# Mutating a minibinder against a bacterial nucleotidyltransferase domain protein

The target is a bacterial polymerase beta nucleotidyltransferase domain-containing protein.

Target sequence: MLGLSETELLTLRKVFTKFDAIEEVILFGSRAFGTHQKASDVDLAIKGKNIDLDTLAKLKYILEEETNLPYFFDVVIYDKISDKALKMAIDEGGIKIYMQEFKYA

Starting minibinder: SLREIFSRFSERELIAAKFFYFGLKRFAREILRDYRKQGLDESPAYMNVYIAHSILSGIVKILRELIREKEAQ

Modelled complex:
């Protein structure tokens, strides 16, 4: 399912927990829509407050270089997507793969 | 072990080794993507490169850890 194993999904989620600013991660693109070819990159939309390009670059680097995941990742900041058709596609067909747990203060 | 071998390297040598193996890891990931494009992801050749990518990932991790240890001293 999604072209990713349960172990691979757990690895992804462990990385996401390292980023307090990331509240939700949505898998989109061909893997989410059931049209993926095995060669497709992994497309991720991240949601949260005050997410900047530095966070996006760090996340991509960790996923590609600090894990054993053998994929390239395309990462976008959901709130900064200007293409309304893409944003709608994510809303309607994206699959939530991570939600930040509520943290007690 | 590899960690024992690399622990004898200077910080400069560790950084150079990390850069080299990082490049090999990225190259292996590109090969795996190309194999998947050809529908060859269940072939023995794909599995061999997948294993190589895992080994390279471990080497890069060891080198990263050793560099951090030298910088903390």
């Amino acid at each position: 399912m999604l072209g990713l194993s349960e172990t691979e999904l757990l690895t992804l989620r462990k990385v996401f927990t390292k980023f307090d600013a990331i509240e939700e991660v949505i898998l989109f693109g061909s893997r989410a829509f059931g049209t993926h070819q095995k060669a497709s990159d992994v497309d991720l939309a991240i949601k949260g407050k005050n997410i900047d390009l530095d966070t996006l670059a760090k996340l991509k680097y960790i996923l590609e270089e600090e894990t054993n995941l053998p994929y390239f990742f395309d990462v976008v900041i959901y709130d900064k997507i200007s293409d309304k058709a893409l944003k709608m596609a994510i809303d309607e067909g994206g699959i939530k793969i991570y939600m930040q747990e509520f943290k007690y203060a | 072990s590899l960690r024992e071998i690399f622990s004898r390297f200077s910080e400069r040598e560790l950084i150079a080794a990390k850069f080299f193996y990082f490049g090999l890891k990225r190259f292996a990931r590109e090969i795996l993507r190309d194999y998947r494009k050809q529908g060859l992801d269940e072939s023995p050749a794909y599995m061999n490169v997948y294993i190589a990518h895992s080994i390279l990932s471990g080497i890069v991790k060891i080198l990263r850890e050793l560099i951090r240890e030298k910088e903390a001293q």

All structures and binding outcomes here are computed predictions, not measurements.

## Arg36 to Gln and Lys37 to Glu

Q: Is a design with Arg36 to Gln and Lys37 to Glu worth synthesizing for tighter predicted binding?

A: No, it is predicted to bind far worse than the start. On binder helix 2, Arg36 hydrogen-bonds to the backbone of target Lys38 and Pro70, while Lys37 rests against target Ala39. The mutant cannot be placed reliably, perhaps because it gives up arginine's reach and two positive charges.

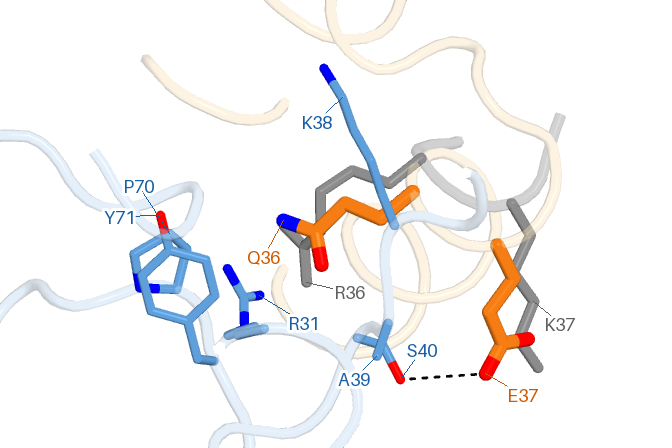
Arg36 to Gln and Lys37 to Glu, with old side chains gray, new ones orange, and target residues including Lys38, Ala39 and Pro70 blue. In every panel, a dashed line is a polar contact in that particular model; the text goes by what most predictions agree on, which may be fewer bonds.

## Lys25 to Gln and Arg64 to His

Q: Is modelled binding worse or better with Lys25 to Gln and Arg64 to His?

A: Far worse. The binder's Lys25 hydrogen-bonds to the backbone of target Glu65 and Thr67, and its Arg64, on helix 3, forms a salt bridge with target Glu66. No dependable complex emerges for the mutant, suggesting that this acidic stretch favors positive partners.

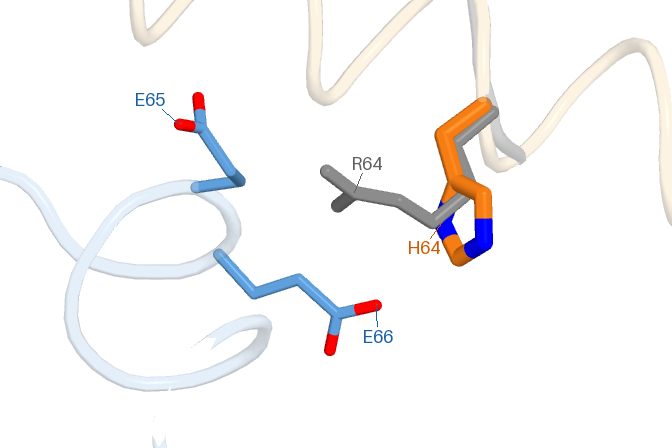
Arg64 to His, overlaid on the earlier pose beside target Glu65 and Glu66.

## Leu32 to Tyr

Q: Should we expect Leu32 to Tyr to boost binding?

A: No, expect a steep decline. Leu32, on binder helix 2, only grazes target Pro70. A bulky ring may not fit there, though the mutant's placement is too uncertain to tell. The starting design remains the current lead.

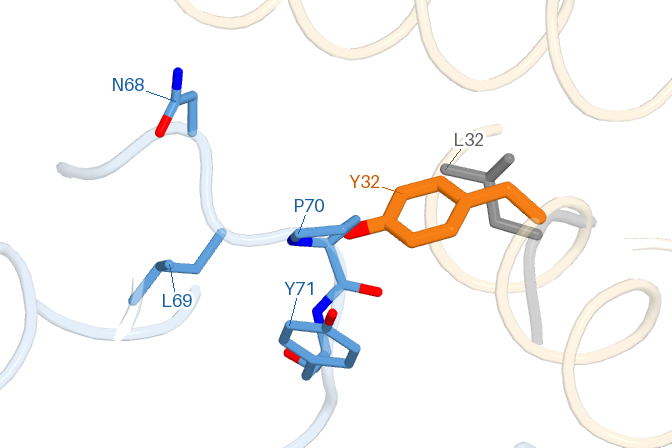
Leu32 to Tyr, overlaid on the earlier pose near target Pro70 and Tyr71.

## Phe22 to Val and Glu30 to Met

Q: Is a design with Phe22 to Val and Glu30 to Met expected to bind less well than the current lead?

A: No, much better binding is predicted, and both mutations are kept. On binder helix 2, Phe22 lies against target Tyr61 and Glu65, whereas valine just brushes Glu65. Met30 meets target Phe72 as glutamate does, but a nonpolar chain plausibly suits that ring better. Either mutation could account for the gain.

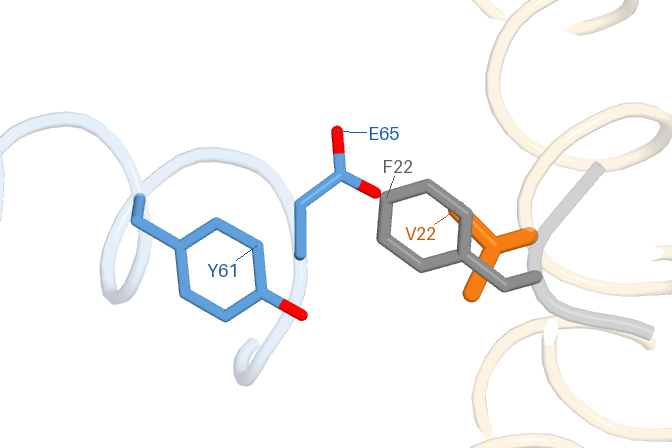
Phe22 to Val beside target Tyr61 and Glu65.

## Leu32 to Tyr alongside Val22 and Met30

Q: On this new background, is Leu32 to Tyr worth synthesizing for tighter predicted binding?

A: No, the prediction is far worse. Tyrosine makes fuller contact with target Pro70 than leucine, and binder Arg64 gains a hydrogen bond to the backbone of target Glu65. However, binder Arg36 loses its bond to target Pro70, and binder Arg26 leaves target Phe72. The extra bulk seems to unsettle its neighbors.

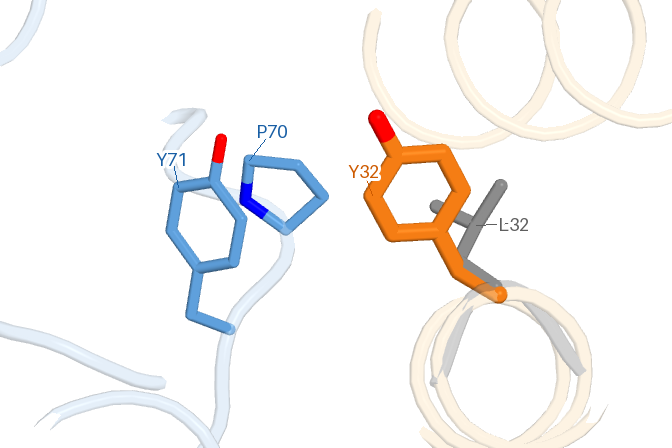
Leu32 to Tyr beside target Pro70 and Tyr71.

## Arg29 to Tyr and Tyr50 to Met

Q: Is predicted binding worse or better with Arg29 to Tyr and Tyr50 to Met?

A: Much worse. Arg29, on binder helix 2, bonds to the backbone of target Glu64, pairs with Glu65 and lies against Pro70, Tyr71 and Phe72. Tyr50, on helix 3, also meets target Pro70. The mutant has no convincing docked position, possibly because tyrosine cannot supply arginine's mix of charge and flexible reach.

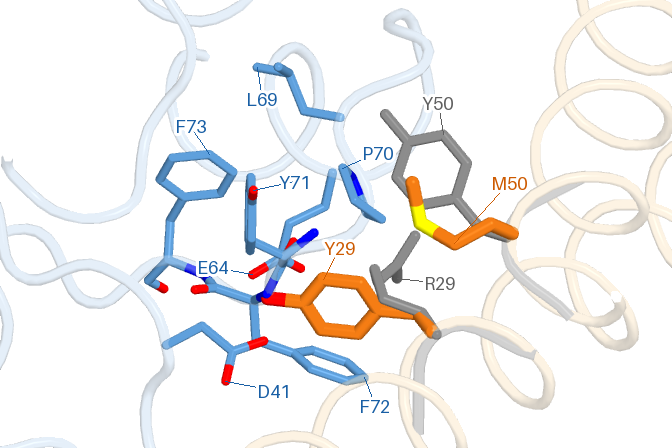
Arg29 to Tyr and Tyr50 to Met, overlaid on the earlier pose near target Glu64, Pro70 and Phe72.

## Ser57 to Asp

Q: Should we expect Ser57 to Asp to strengthen binding?

A: No, expect a large drop. Both side chains touch target Asn68 from binder helix 3, and the mutant even adds contacts with target Lys38 and Ala39, so the contacts do not explain it. A negative charge near target Glu65 and Glu66 may be repelled.

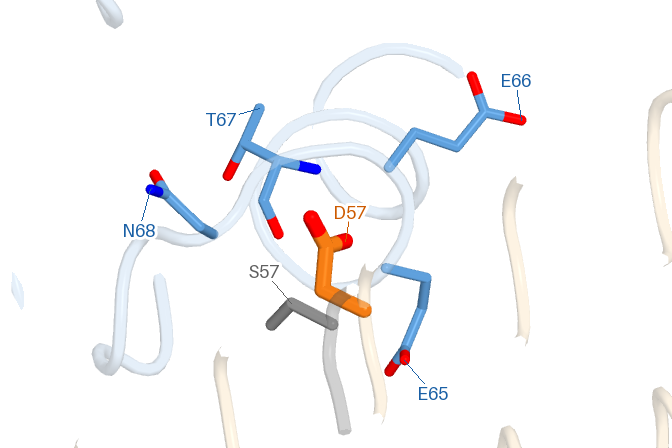
Ser57 to Asp with target Glu65, Glu66, Thr67 and Asn68.

## Val60 to Leu

Q: Would a design with Val60 to Leu be expected to bind less well than the current lead?

A: No, better binding is predicted, and Leu60 is carried forward. Like valine, it only skims target Glu65 from helix 3. Elsewhere, binder Lys25 and Arg36 gain hydrogen bonds to the backbone of target Glu64 and Lys38 respectively, and binder Arg29 gains a salt bridge to Glu64, although binder His53 leaves target Pro70. Leucine may help indirectly, by adjusting how the helices sit.

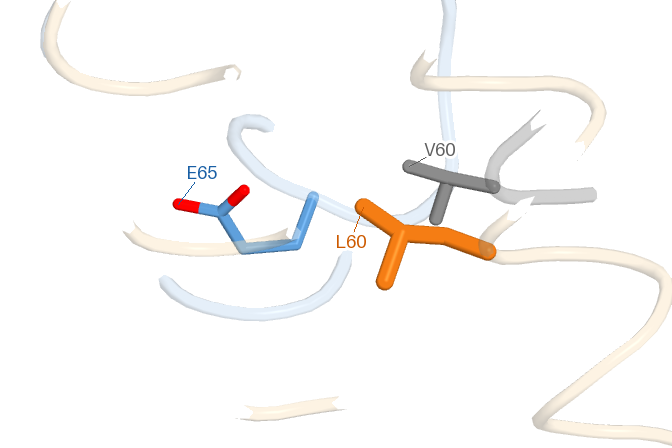
Val60 to Leu near target Glu65.

## Arg29 to Tyr and Tyr50 to Met alongside Leu60

Q: With Leu60 present, is a design with Arg29 to Tyr and Tyr50 to Met worth making for tighter predicted binding?

A: No, it is again predicted to bind far worse. Binder Arg29 now pairs with both target Glu64 and Glu65, while binder Tyr50 still rests on target Pro70. Replacing them leaves no trustworthy complex, so Leu60 apparently cannot compensate.

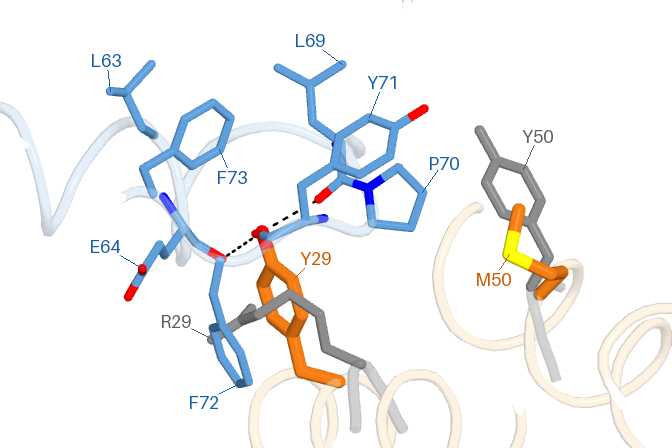
Arg29 to Tyr and Tyr50 to Met near target Glu64, Pro70, Tyr71 and Phe72.

## Val22 to Leu and Arg36 to Lys

Q: Is computed binding worse or better with Val22 to Leu and Arg36 to Lys?

A: Far worse. Leu22 keeps valine's contact with target Glu65. Lys36 touches target Lys38 and Ala39, but lacks arginine's contact with Tyr71 and its bonds to the backbone of Lys38 and Pro70. Charge alone may be insufficient, since arginine's branched tip can bridge several acceptors, but Leu22 could also contribute.

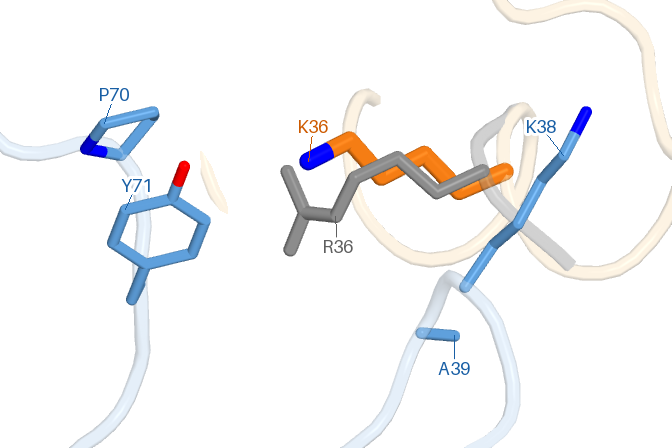
Arg36 to Lys with target Lys38, Ala39, Pro70 and Tyr71.

## Lys18 to Arg and Met47 to Lys

Q: Should we expect a binding boost from Lys18 to Arg and Met47 to Lys?

A: Yes, a boost is predicted, and both join the current lead. On binder helix 2, either residue at 18 scarcely reaches target Tyr61. On helix 3, neither residue at 47 holds a lasting target contact. The contacts leave this gain unexplained, although added positive charge might complement the acidic site.

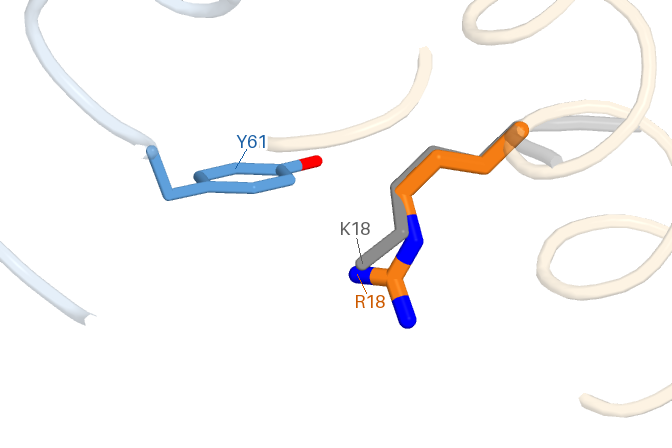
Lys18 to Arg near target Tyr61.

## Tyr50 to Leu

Q: Would weaker binding be expected with Tyr50 to Leu?

A: Yes, weaker binding is predicted. Leucine still meets target Pro70, but binder His53 and Ser54 lose the hydrogen bonds they make to target Asn68 in the current lead. Binder Ser57 gains one to the backbone of target Thr67. The tyrosine ring may hold helix 3 in register with this loop.

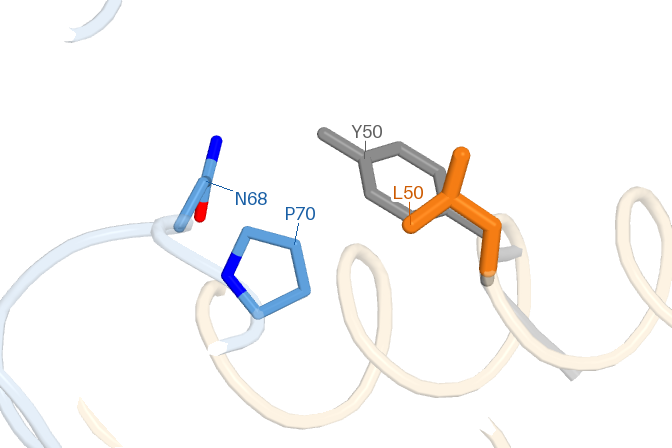
Tyr50 to Leu beside target Asn68 and Pro70.

## Arg26 to Asn and Arg29 to Glu

Q: Does a design with Arg26 to Asn and Arg29 to Glu merit synthesis for tighter predicted binding?

A: No, it is expected to bind much worse. In the current lead, both arginines lean on target Phe72, and Arg29 pairs with target Glu64 and Glu65. The mutant's position is unresolved, but a glutamate facing those acids would probably turn attraction into repulsion.

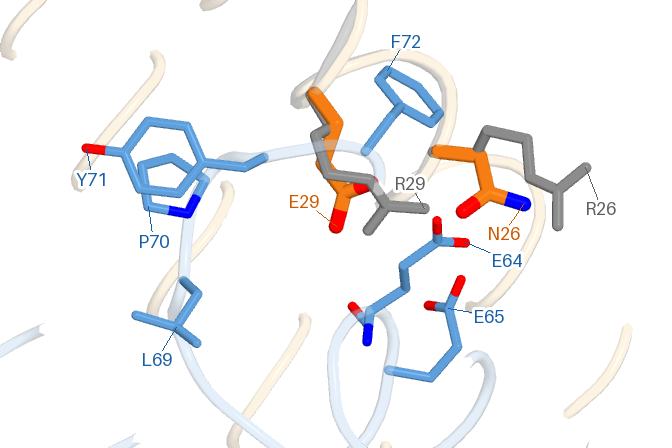
Arg26 to Asn and Arg29 to Glu, overlaid on the earlier pose near target Glu64, Glu65 and Phe72.

## Arg26 to Leu and Arg33 to Lys

Q: Is modelled binding worse or better with Arg26 to Leu and Arg33 to Lys?

A: Worse. Both helix 2 positions still touch target Phe72, and Lys33 retains the salt bridge to target Asp41 while adding contact with Ala39. Yet binder Arg29 loses its salt bridges to target Glu64 and Glu65. That indirect loss may outweigh a new bridge from binder Arg18 to Glu65.

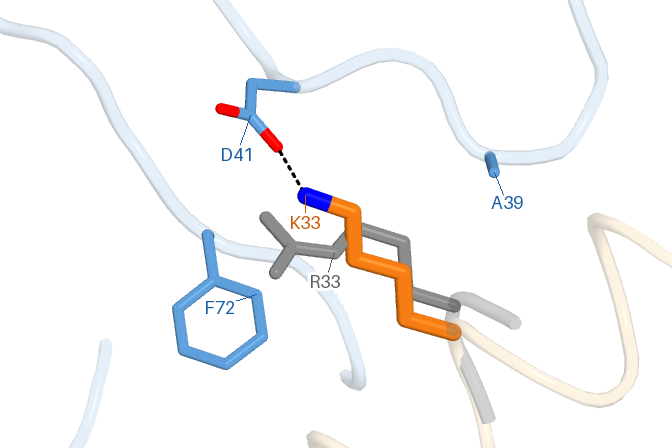
Arg33 to Lys with target Ala39, Asp41 and Phe72.

## Lys25 to Tyr and Arg29 to Gly

Q: Should we expect Lys25 to Tyr and Arg29 to Gly to improve binding?

A: No, expect a sharp decline. Binder Lys25 bonds to the backbone of target Glu64, Glu65 and Thr67, next to the salt bridges of binder Arg29. The mutant yields no reliable bound arrangement. Losing both charges is a plausible cause, and glycine may also loosen the helix.

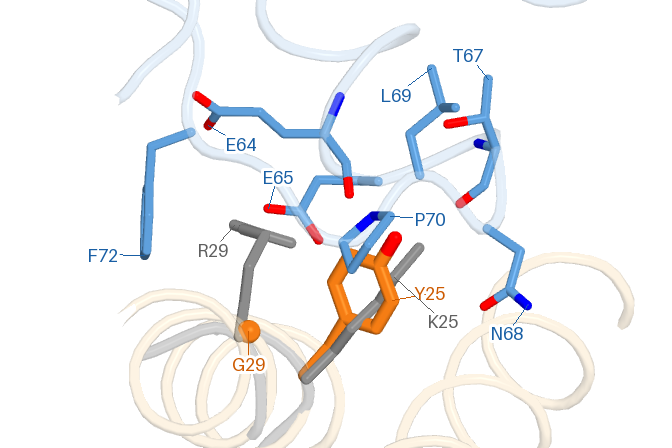
Lys25 to Tyr and Arg29 to Gly, overlaid on the earlier pose near target Glu64, Glu65 and Thr67.

## Arg33 to Leu and Asp41 to Glu

Q: Is a design with Arg33 to Leu and Asp41 to Glu expected to bind less well than the current lead?

A: Yes, weaker binding is predicted. Leu33 touches target Asp41 and Phe72 but cannot form arginine's salt bridge. The binder's own Asp41, in a loop, grazes target Lys38, whereas Glu41 has no persistent partner. Binder Arg36 and Lys37 also let go of target Lys38 and Ala39, suggesting that this edge of the interface loosens.

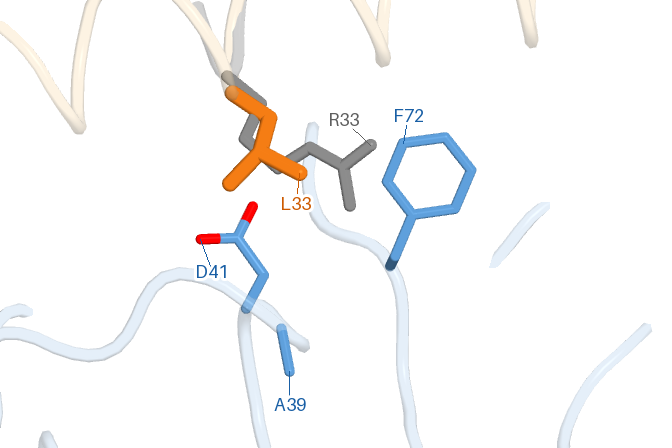
Arg33 to Leu with target Ala39, Asp41 and Phe72.

## Val22 to Ala and Leu60 to Phe

Q: Is a design with Val22 to Ala and Leu60 to Phe worth synthesizing for tighter predicted binding?

A: No, its predicted binding is far worse. Ala22 gives up most of valine's contact with target Glu65, while Phe60 presses against that residue more than leucine does. Binder His53 and Ser54 lose their hydrogen bonds to target Asn68, perhaps because the redistributed bulk shifts helix 3.

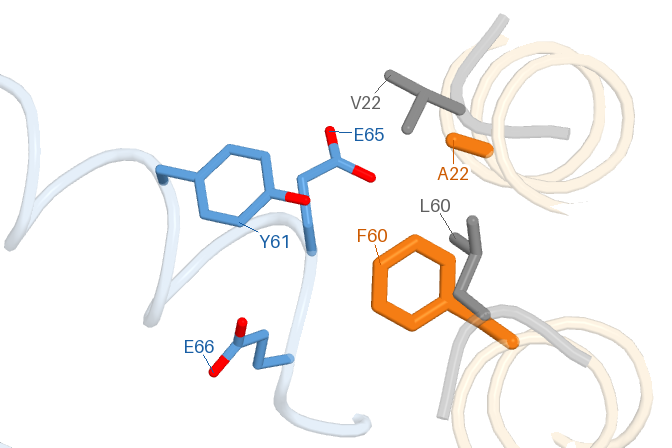
Val22 to Ala and Leu60 to Phe near target Tyr61, Glu65 and Glu66.

## The resulting design and what this target wants

The best design carries Lys18 to Arg, Phe22 to Val, Glu30 to Met, Met47 to Lys and Val60 to Leu. It is predicted to bind far better than the start, with a confidently modelled interface.

Final sequence: SLREIFSRFSERELIAARFFYVGLKRFARMILRDYRKQGLDESPAYKNVYIAHSILSGILKILRELIREKEAQ

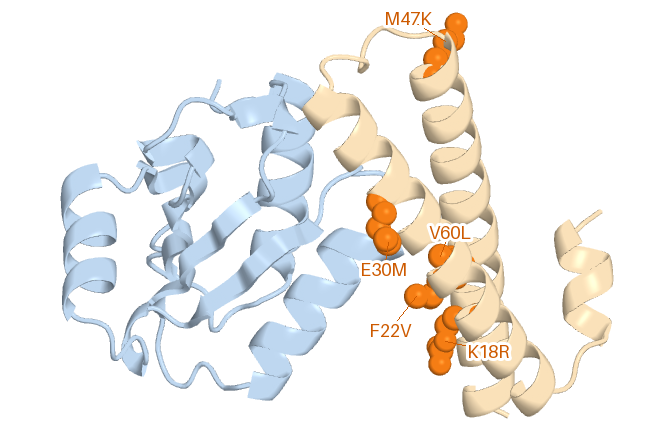
The whole final complex, with the target pale blue, the binder pale orange and side chains that differ from the start as orange spheres.

The predictions favor long, positive side chains facing the target's acids and exposed backbone. Binder Lys25 and Arg29 engage target Glu64 and Glu65, binder Arg33 pairs with target Asp41, and binder Arg64 with target Glu66. Binder Arg36 holds the backbone of target Lys38 and Pro70, which lysine does not reproduce. These positions change only in paired mutations, so their individual importance is inferred.

Around them, the models favor binder Met30 and Arg26 against target Phe72, and tyrosine over leucine at binder position 50 against target Pro70. The binder's polar His53, Ser54 and Ser57 supply hydrogen bonds to target Asn68. Near target Glu65, the favored combination is the moderately sized, nonpolar Val22 and Leu60.

The predictions argue against stripping the binder's positive contacts, placing an acid at 29 or 57, or putting tyrosine at 32. They also discourage adding local packing at the expense of neighboring hydrogen bonds and salt bridges.